# Side-chain changes in a minibinder against an Acinetobacter peptidase

The target was a peptidase from Acinetobacter, or possibly one domain of it.

Target sequence: MCVLTLTGCQQSTHLSPTIPANLLEPCADLQKLESGQGKEVLLWSIDTVAKYNDCKAKHGAIVKALK

Starting binder, 79 residues: GRLIVINKFSNGREVRVEQGETRTVEMDDDSTLTITLNEDRTLTMEDIEPDGETEIASEEILADEDELIINYPFPLPPN

Structure prediction before any mutation:
């Protein structure tokens, strides 16, 4: 059979995507923002942007791994 | 592309900050919040309390997007 093809049957196994396990962890939850006080908004916003950056990078890495 | 950060508040008001821009708003506690989006895509926020105490923090925005929307769950008082 394929045996007889030379065998070369290079079985291009369609490589299943390999996604490192750390990329499958959920993105971090946002802290609760309970007031419009300036200091609280500042700290929340900076923390939220950092979490957004991490989550966006994770999504991009997953998309790259699936190609 | 040039980044814009749009700060949306629950009363429909927006504070739009383009790269190289600084916007200042007064908060509910009479503190002054200054929002700067630097040319290097770093978001810098400075809070000046009514007694003069200040706090400042920054975070790079690492996405390649042209637009980042931050939603705040409270109203921004009119100036």
């Amino acid at each position: 059979m394929c045996v007889l093809t030379l065998t070369g049957c290079q079985q291009s196994t369609h490589l299943s995507p390999t996604i490192p396990a750390n990329l499958l962890e959920p993105c971090a939850d946002l802290q609760k923002l309970e007031s419009g006080q300036g200091k609280e908004v500042l700290l929340w916003s900076i923390d939220t942007v950092a979490k957004y950056n991490d989550c966006k990078a994770k999504h991009g890495a997953i998309v790259k791994a699936l190609k | 592309g040039r980044l814009i950060v749009i700060n949306k508040f629950s009363n429909g008001r927006e504070v739009r900050v383009e790269q190289g821009e600084t916007r200042t708003v007064e908060m509910d506690d009479d503190s002054t919040l200054t929002i700067t989006l630097n040319e290097d895509r770093t978001l810098t926020m400075e809070d000046i309390e009514p007694d003069g105490e200040t706090e400042i923090a920054s975070e790079e925005i690492l996405a390649d997007e042209d637009e980042l929307i931050i939603n705040y769950p409270f109203p921004l008082p009119p100036n």

The site comprised a target loop, L33 to Q37, and the helical stretch from G38 to K56. The helix presented a largely hydrophobic surface, including V41, L42, W44, I46, V49 and Y52, with K39 and K56 supplying positive charge at either end. The starting binder covered it with several strands and their loops, and served as the first lead. Structures and outcomes alike were computed rather than measured, so every effect on binding is a prediction.

## Candidate 1

Changing M to L at position 27, L to F at 43, E to K at 55 and I to V at 70 gave a far poorer predicted binder. Binder E55 had formed a salt bridge with target K39, so lysine plausibly turned attraction into repulsion. Valine also shortened the side chain lying against target W44. No reliable pose emerged, and the individual effects could not be separated.

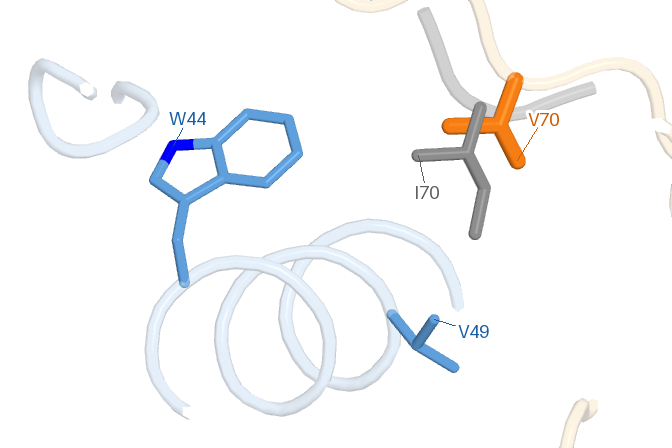
I to V at position 70, overlaid on the lead's pose near target W44 and V49, with the old side chain gray, the new one orange and target residues blue. Throughout, dashed lines are the polar contacts of just the one model drawn; only those that persist from model to model count as bonds in the text.

## Candidate 2

The set M to S at position 45, E to R at 55 and Y to S at 72 was strongly disfavored by the calculation. Binder M45 had covered target L42, S45 and I46, while binder Y72 had met V41 and W44 and hydrogen-bonded to S45. Serines probably left much of that surface bare, and arginine brought positive charge toward target K39.

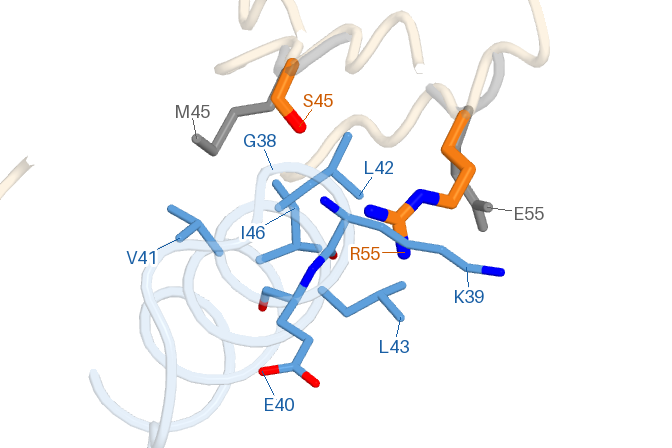
E to R at position 55 and M to S at 45, overlaid on the lead's pose near target K39, L42 and I46.

## Candidate 3

With A to Y at position 57, S to A at 58, E to D at 60 and L to T at 68, predicted binding was much poorer. Binder A57, in strand 6, had sat against target I46, where a tyrosine ring may not have fitted. Binder E60 had bonded to target N53 through backbone, which aspartate could in principle preserve, and binder L68 had rested on target Y52.

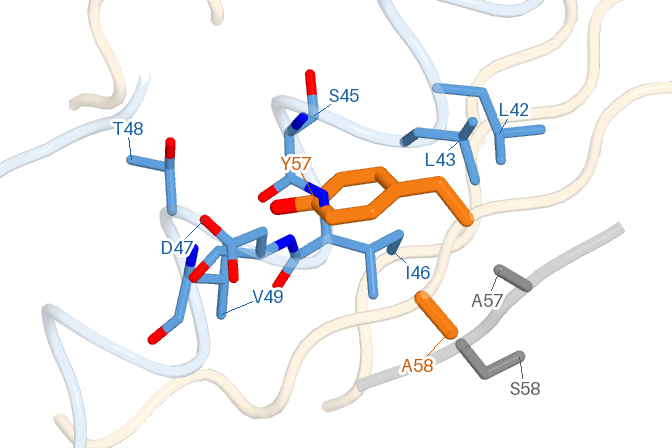
A to Y at position 57 and S to A at 58, overlaid on the lead's pose near target L42, I46 and V49.

## Candidate 4

This candidate carried M to F at position 27, E to D at 49, E to K at 59 and E to P at 65, and was heavily disfavored by the calculation. Binder M27 had fitted against target G38 and V41, perhaps too closely for a rigid ring. The set also reversed a charge lying over target I46, V49 and A50, and put proline into the loop facing target K56.

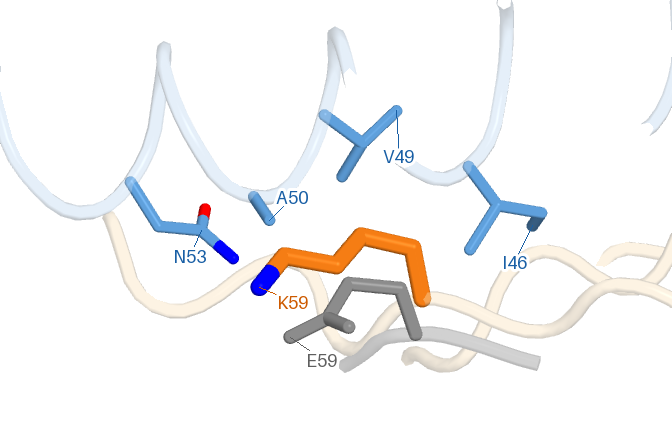
E to K at position 59, overlaid on the lead's pose beside target I46, V49, A50 and N53.

## Candidate 5

Combining D to I at position 28, E to A at 55 and E to P at 59 produced a much poorer predicted binder. Alanine could not keep the salt bridge to target K39. Proline, which lacks an amide hydrogen, may have distorted strand 6 where it crossed the helix. Binder D28 had only grazed target G36.

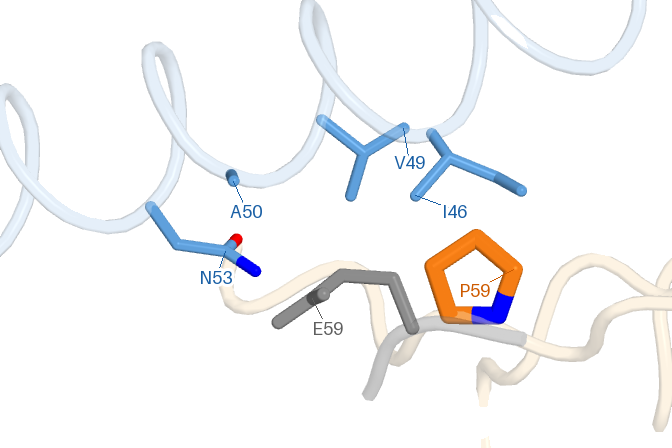
E to P at position 59, with target I46, V49, A50 and N53.

## Candidate 6

The changes D to K at position 28, D to N at 47 and L to P at 68 left predicted binding about level, and were not kept. Binder K28 stayed marginal to target G36, N47 held target G38 but let go of K39, and P68 lost target Y52.

Elsewhere, binder S31 lost its hydrogen bond to target G38, E65 its salt bridge to K56, and I70 its contact with W44. Binder F74 and P75 reached target W44 and L33, respectively, which may have compensated.

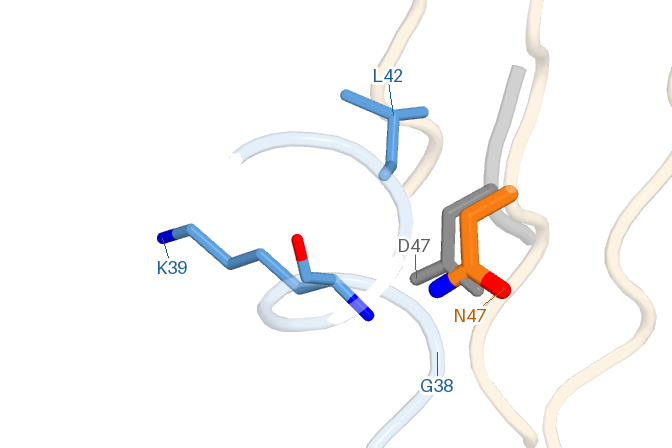
D to N at position 47, with target G38, K39 and L42.

## Candidate 7

Here M to F at position 27, D to Y at 47 and E to G at 59 were sharply disfavored by the calculation. Binder M27 and D47 had both rested on target G38, so aromatic rings may have crowded the start of the helix. Glycine also removed the side chain covering target I46, V49 and A50.

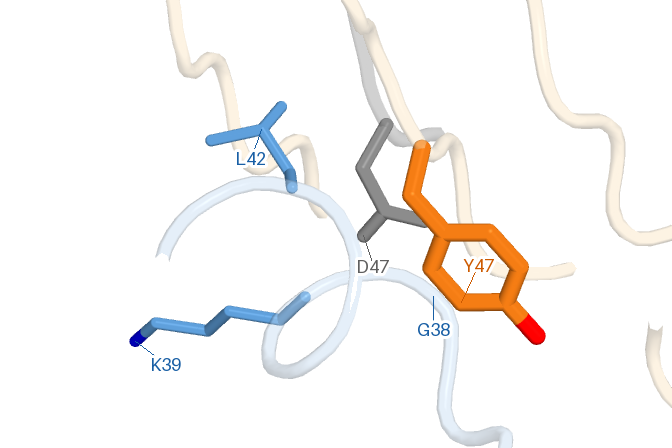
D to Y at position 47, overlaid on the lead's pose near target G38, K39 and L42.

## Candidate 8

After E to D at position 49, E to I at 55, E to L at 60 and I to F at 61, the design was a far poorer predicted binder. Binder E49 and I61 had been peripheral, and E60 had used its backbone to reach target N53. Loss of the E55 pairing with target K39 was again a plausible cause, though it was not isolated.

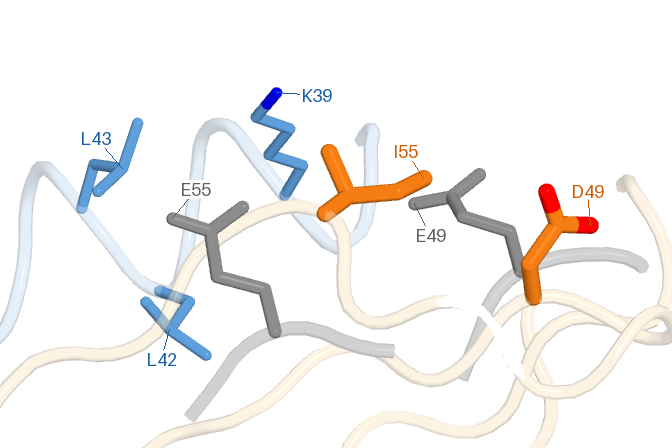
E to I at position 55 and E to D at 49, overlaid on the lead's pose near target K39, L42 and L43.

## Candidate 9

Together, D to K at position 47, E to N at 59 and E to Q at 60 were strongly disfavored by the calculation. Each removed an acid from the binder. Lysine at 47 would have sat beside target K39, inviting repulsion, and the shorter asparagine may have covered target I46, V49 and A50 less well.

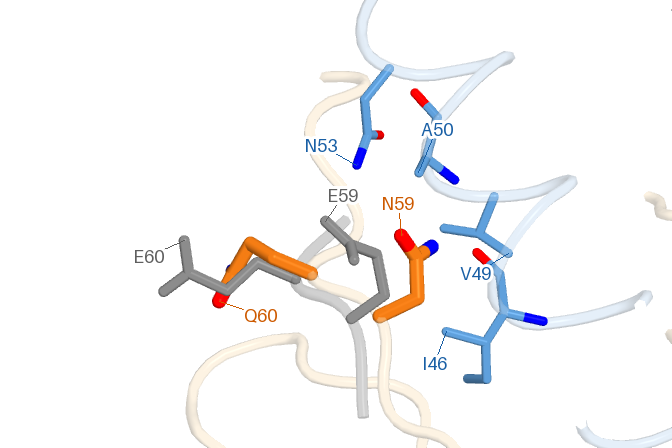
E to N at position 59 and E to Q at 60, overlaid on the lead's pose along target I46, V49, A50 and N53.

## Candidate 10

Changing D to E at position 47, L to M at 62, A to L at 63 and E to W at 65 made predicted binding much poorer. Glutamate kept the charge near target G38 and K39 but added length. The other changes lay in the loop facing target Y52, N53 and K56, where the extra bulk may have been hard to accommodate.

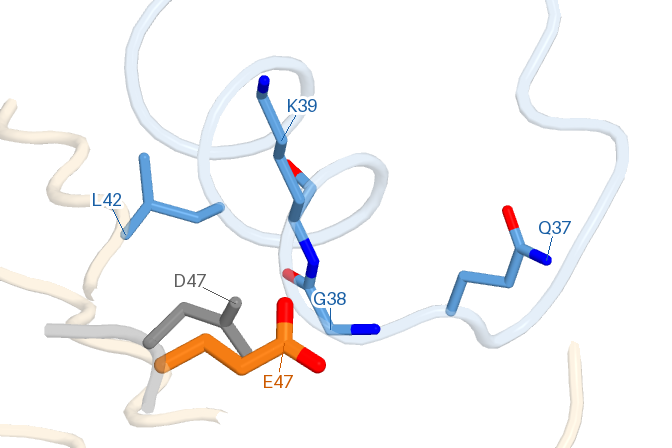
D to E at position 47, overlaid on the lead's pose near target Q37, G38, K39 and L42.

## Candidate 11

The combination of L to S at position 33, I to V at 61 and F to P at 74 yielded a far poorer predicted binder. The binder's L33 had leaned on target V41 and L42, and its F74 had spread across target L33, S35, G36 and V41. Giving up both large hydrophobic side chains probably undermined this end of the interface.

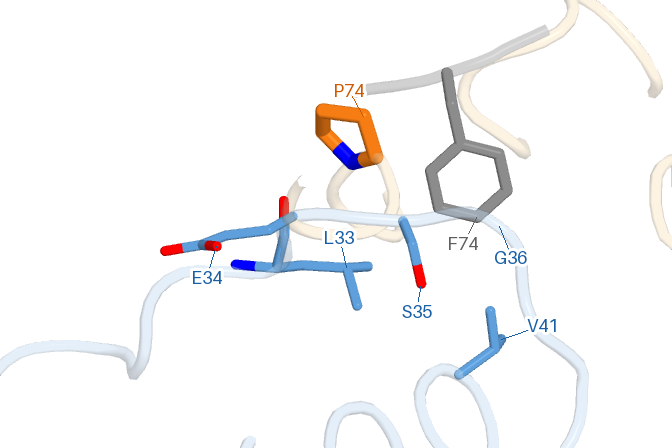
F to P at position 74, overlaid on the lead's pose near target L33, S35, G36 and V41.

## Candidate 12

The set L to K at position 43, L to K at 62, L to F at 68 and P to S at 75 was favored by the calculation and became the current lead. Binder L43 had scarcely reached target I46 and V49, whereas the longer lysine hydrogen-bonded to target S45. Binder K62 kept both the packing and the backbone bond to target N53, F68 offered an aromatic surface to target Y52, and position 75 still made no lasting contact.

Binder Y72 and P73 gained packing against target S45 and W44, respectively, while E65 lost target K56 and F74 lost target S35. The new hydrogen bond and ring contact may both have helped, but neither was tested alone.

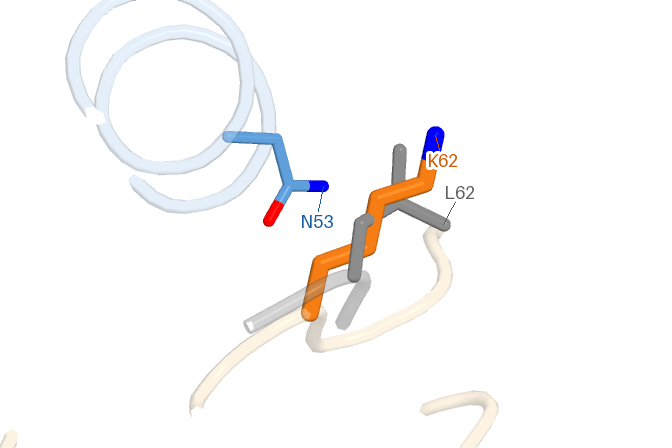
L to K at position 62, with target N53.

## Candidate 13

On its own, E to Q at position 65 gave a much poorer predicted binder. In the current lead, this loop glutamate only brushed target Y52 and no longer paired with K56. Its charge may have mattered at longer range, but the contacts did not explain the result.

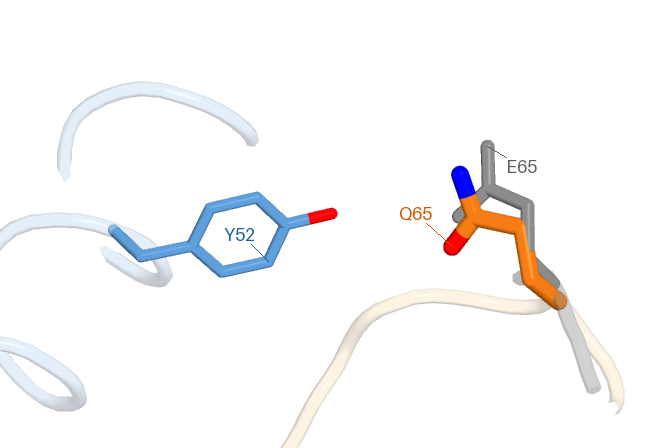
E to Q at position 65, overlaid on the lead's pose near target Y52.

## Candidate 14

The single change E to D at position 49 was heavily disfavored by the calculation. It preserved the charge and shortened a strand 5 side chain that made only glancing contact with target K39, too little to explain the effect. The same change may therefore have contributed in candidates 4 and 8.

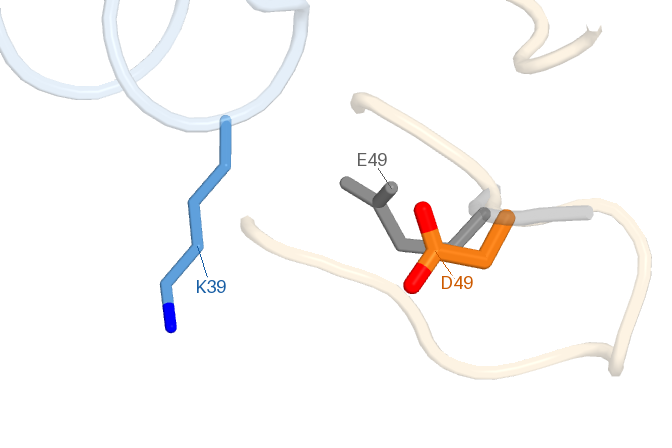
E to D at position 49, overlaid on the lead's pose near target K39.

## Candidate 15

With M to W at position 45, D to H at 47, I to F at 61 and F to Y at 68, predicted binding was far poorer. Flexible binder M45 had lain across target L42, S45 and I46, where tryptophan may have been too bulky. Histidine replaced an aspartate that now hydrogen-bonded to the backbone of target K39, and tyrosine added a hydroxyl near target Y52.

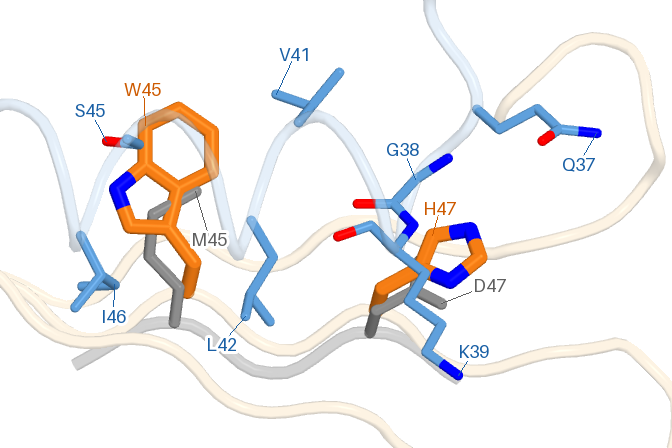
M to W at position 45 and D to H at 47, overlaid on the lead's pose near target G38, K39, L42, S45 and I46.

## Candidate 16

Changing D to M at position 28, T to I at 32 and I to L at 56 gave a better predicted binder, which became the current lead. None of the new side chains held a steady target contact, and binder I56 had only skimmed target L42. Elsewhere, binder E55 gained target L43, F74 gained target S35 and W44, and binder L33 lost target V41. The benefit was presumably indirect, perhaps through how the strands settled.

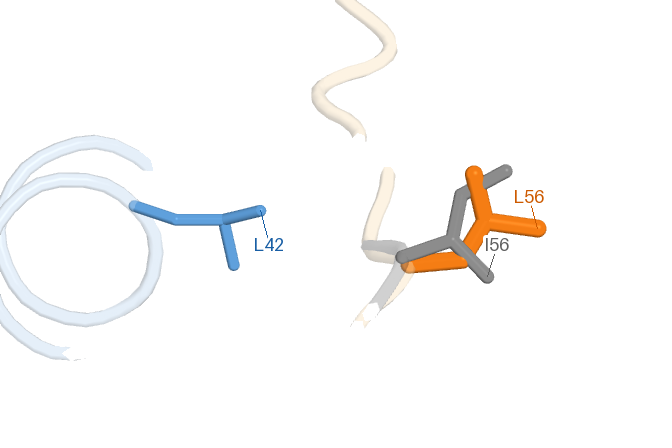
I to L at position 56, with target L42.

## Candidate 17

By itself, N to D at position 7 was favored by the calculation and was carried forward. Neither residue at this strand 1 position engaged the target consistently. Binder P73 lost target W44, and F74 lost target V41 and W44, so the contacts did not account for the gain.

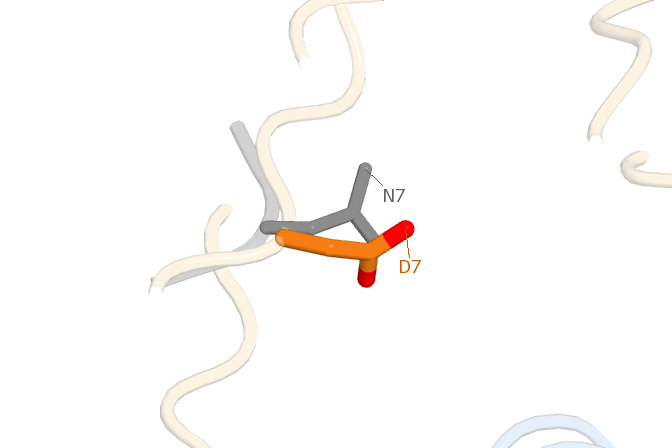
N to D at position 7, with no target residue near enough to be drawn.

## Candidate 18

Combining M to Q at position 27, E to M at 46, D to K at 64 and F to M at 74 produced a far poorer predicted binder. Binder D64 had by now formed a salt bridge with target K56, which lysine would be expected to repel. Glutamine put a polar group by target V41, and methionine at 74 removed the ring covering target L33 to G36. Binder E46 had hardly met target L42.

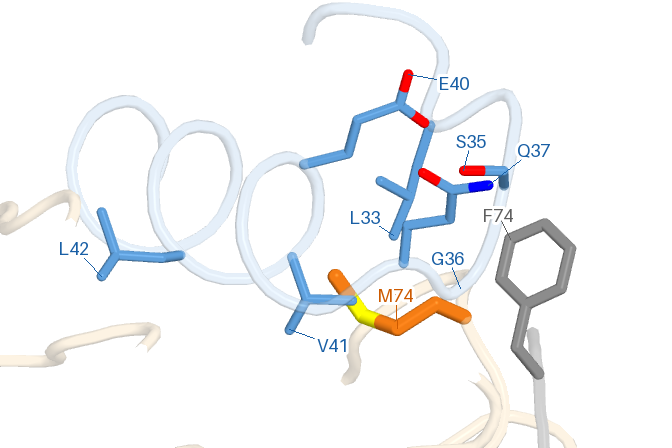
F to M at position 74, overlaid on the lead's pose near target L33, S35, G36 and V41.

## The final design and what the target wants

The best design was candidate 17, which also carried the changes from candidates 12 and 16. It was a far better predicted binder than the start, with a confidently modelled interface.

Final sequence: GRLIVIDKFSNGREVRVEQGETRTVEMMDDSILTITLNEDRTKTMEDIEPDGETELASEEIKADEDEFIINYPFSLPPN

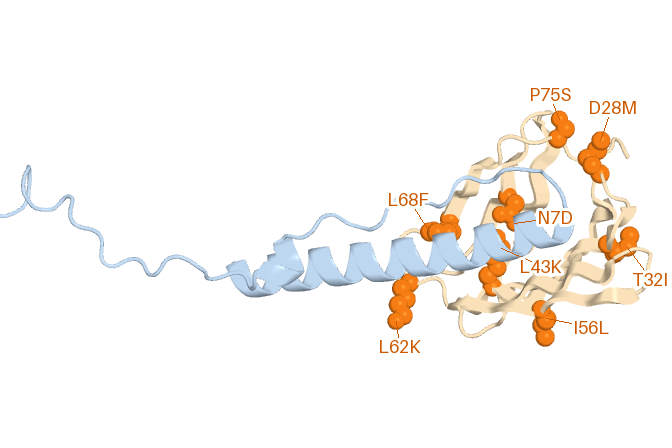
The final complex, with the target pale blue, the binder pale orange and side chains that differ from the start as orange spheres.

The predictions favored hydrophobic cover along the target helix, from binder M27, L33, M45 and I70, with a small A57 against target I46 and the long E59 side chain across I46, V49 and A50. Binder aromatics completed it: F68 on target Y52, Y72 around W44, and F74 on the target loop. Binder K43 and Y72 hydrogen-bonded to target S45, and the backbone at 60 and 62 held target N53.

They also favored acids at both ends of the helix: binder D29 and D47 bonding to the backbone of target G38 and K39, E55 pairing with K39, and D64 pairing with K56. Asparagine at 47 was tolerated in one combination. Single changes argued for keeping binder E49 and E65 and for aspartate at 7, although these made little or no contact.

The predictions disfavored designs that put positive charge opposite the target lysines, added large rings at binder positions 27, 45, 47 or 57, or cut back the side chains at 33, 45, 59, 72 or 74. Those warnings came from grouped changes, so each remains an inference about the individual position.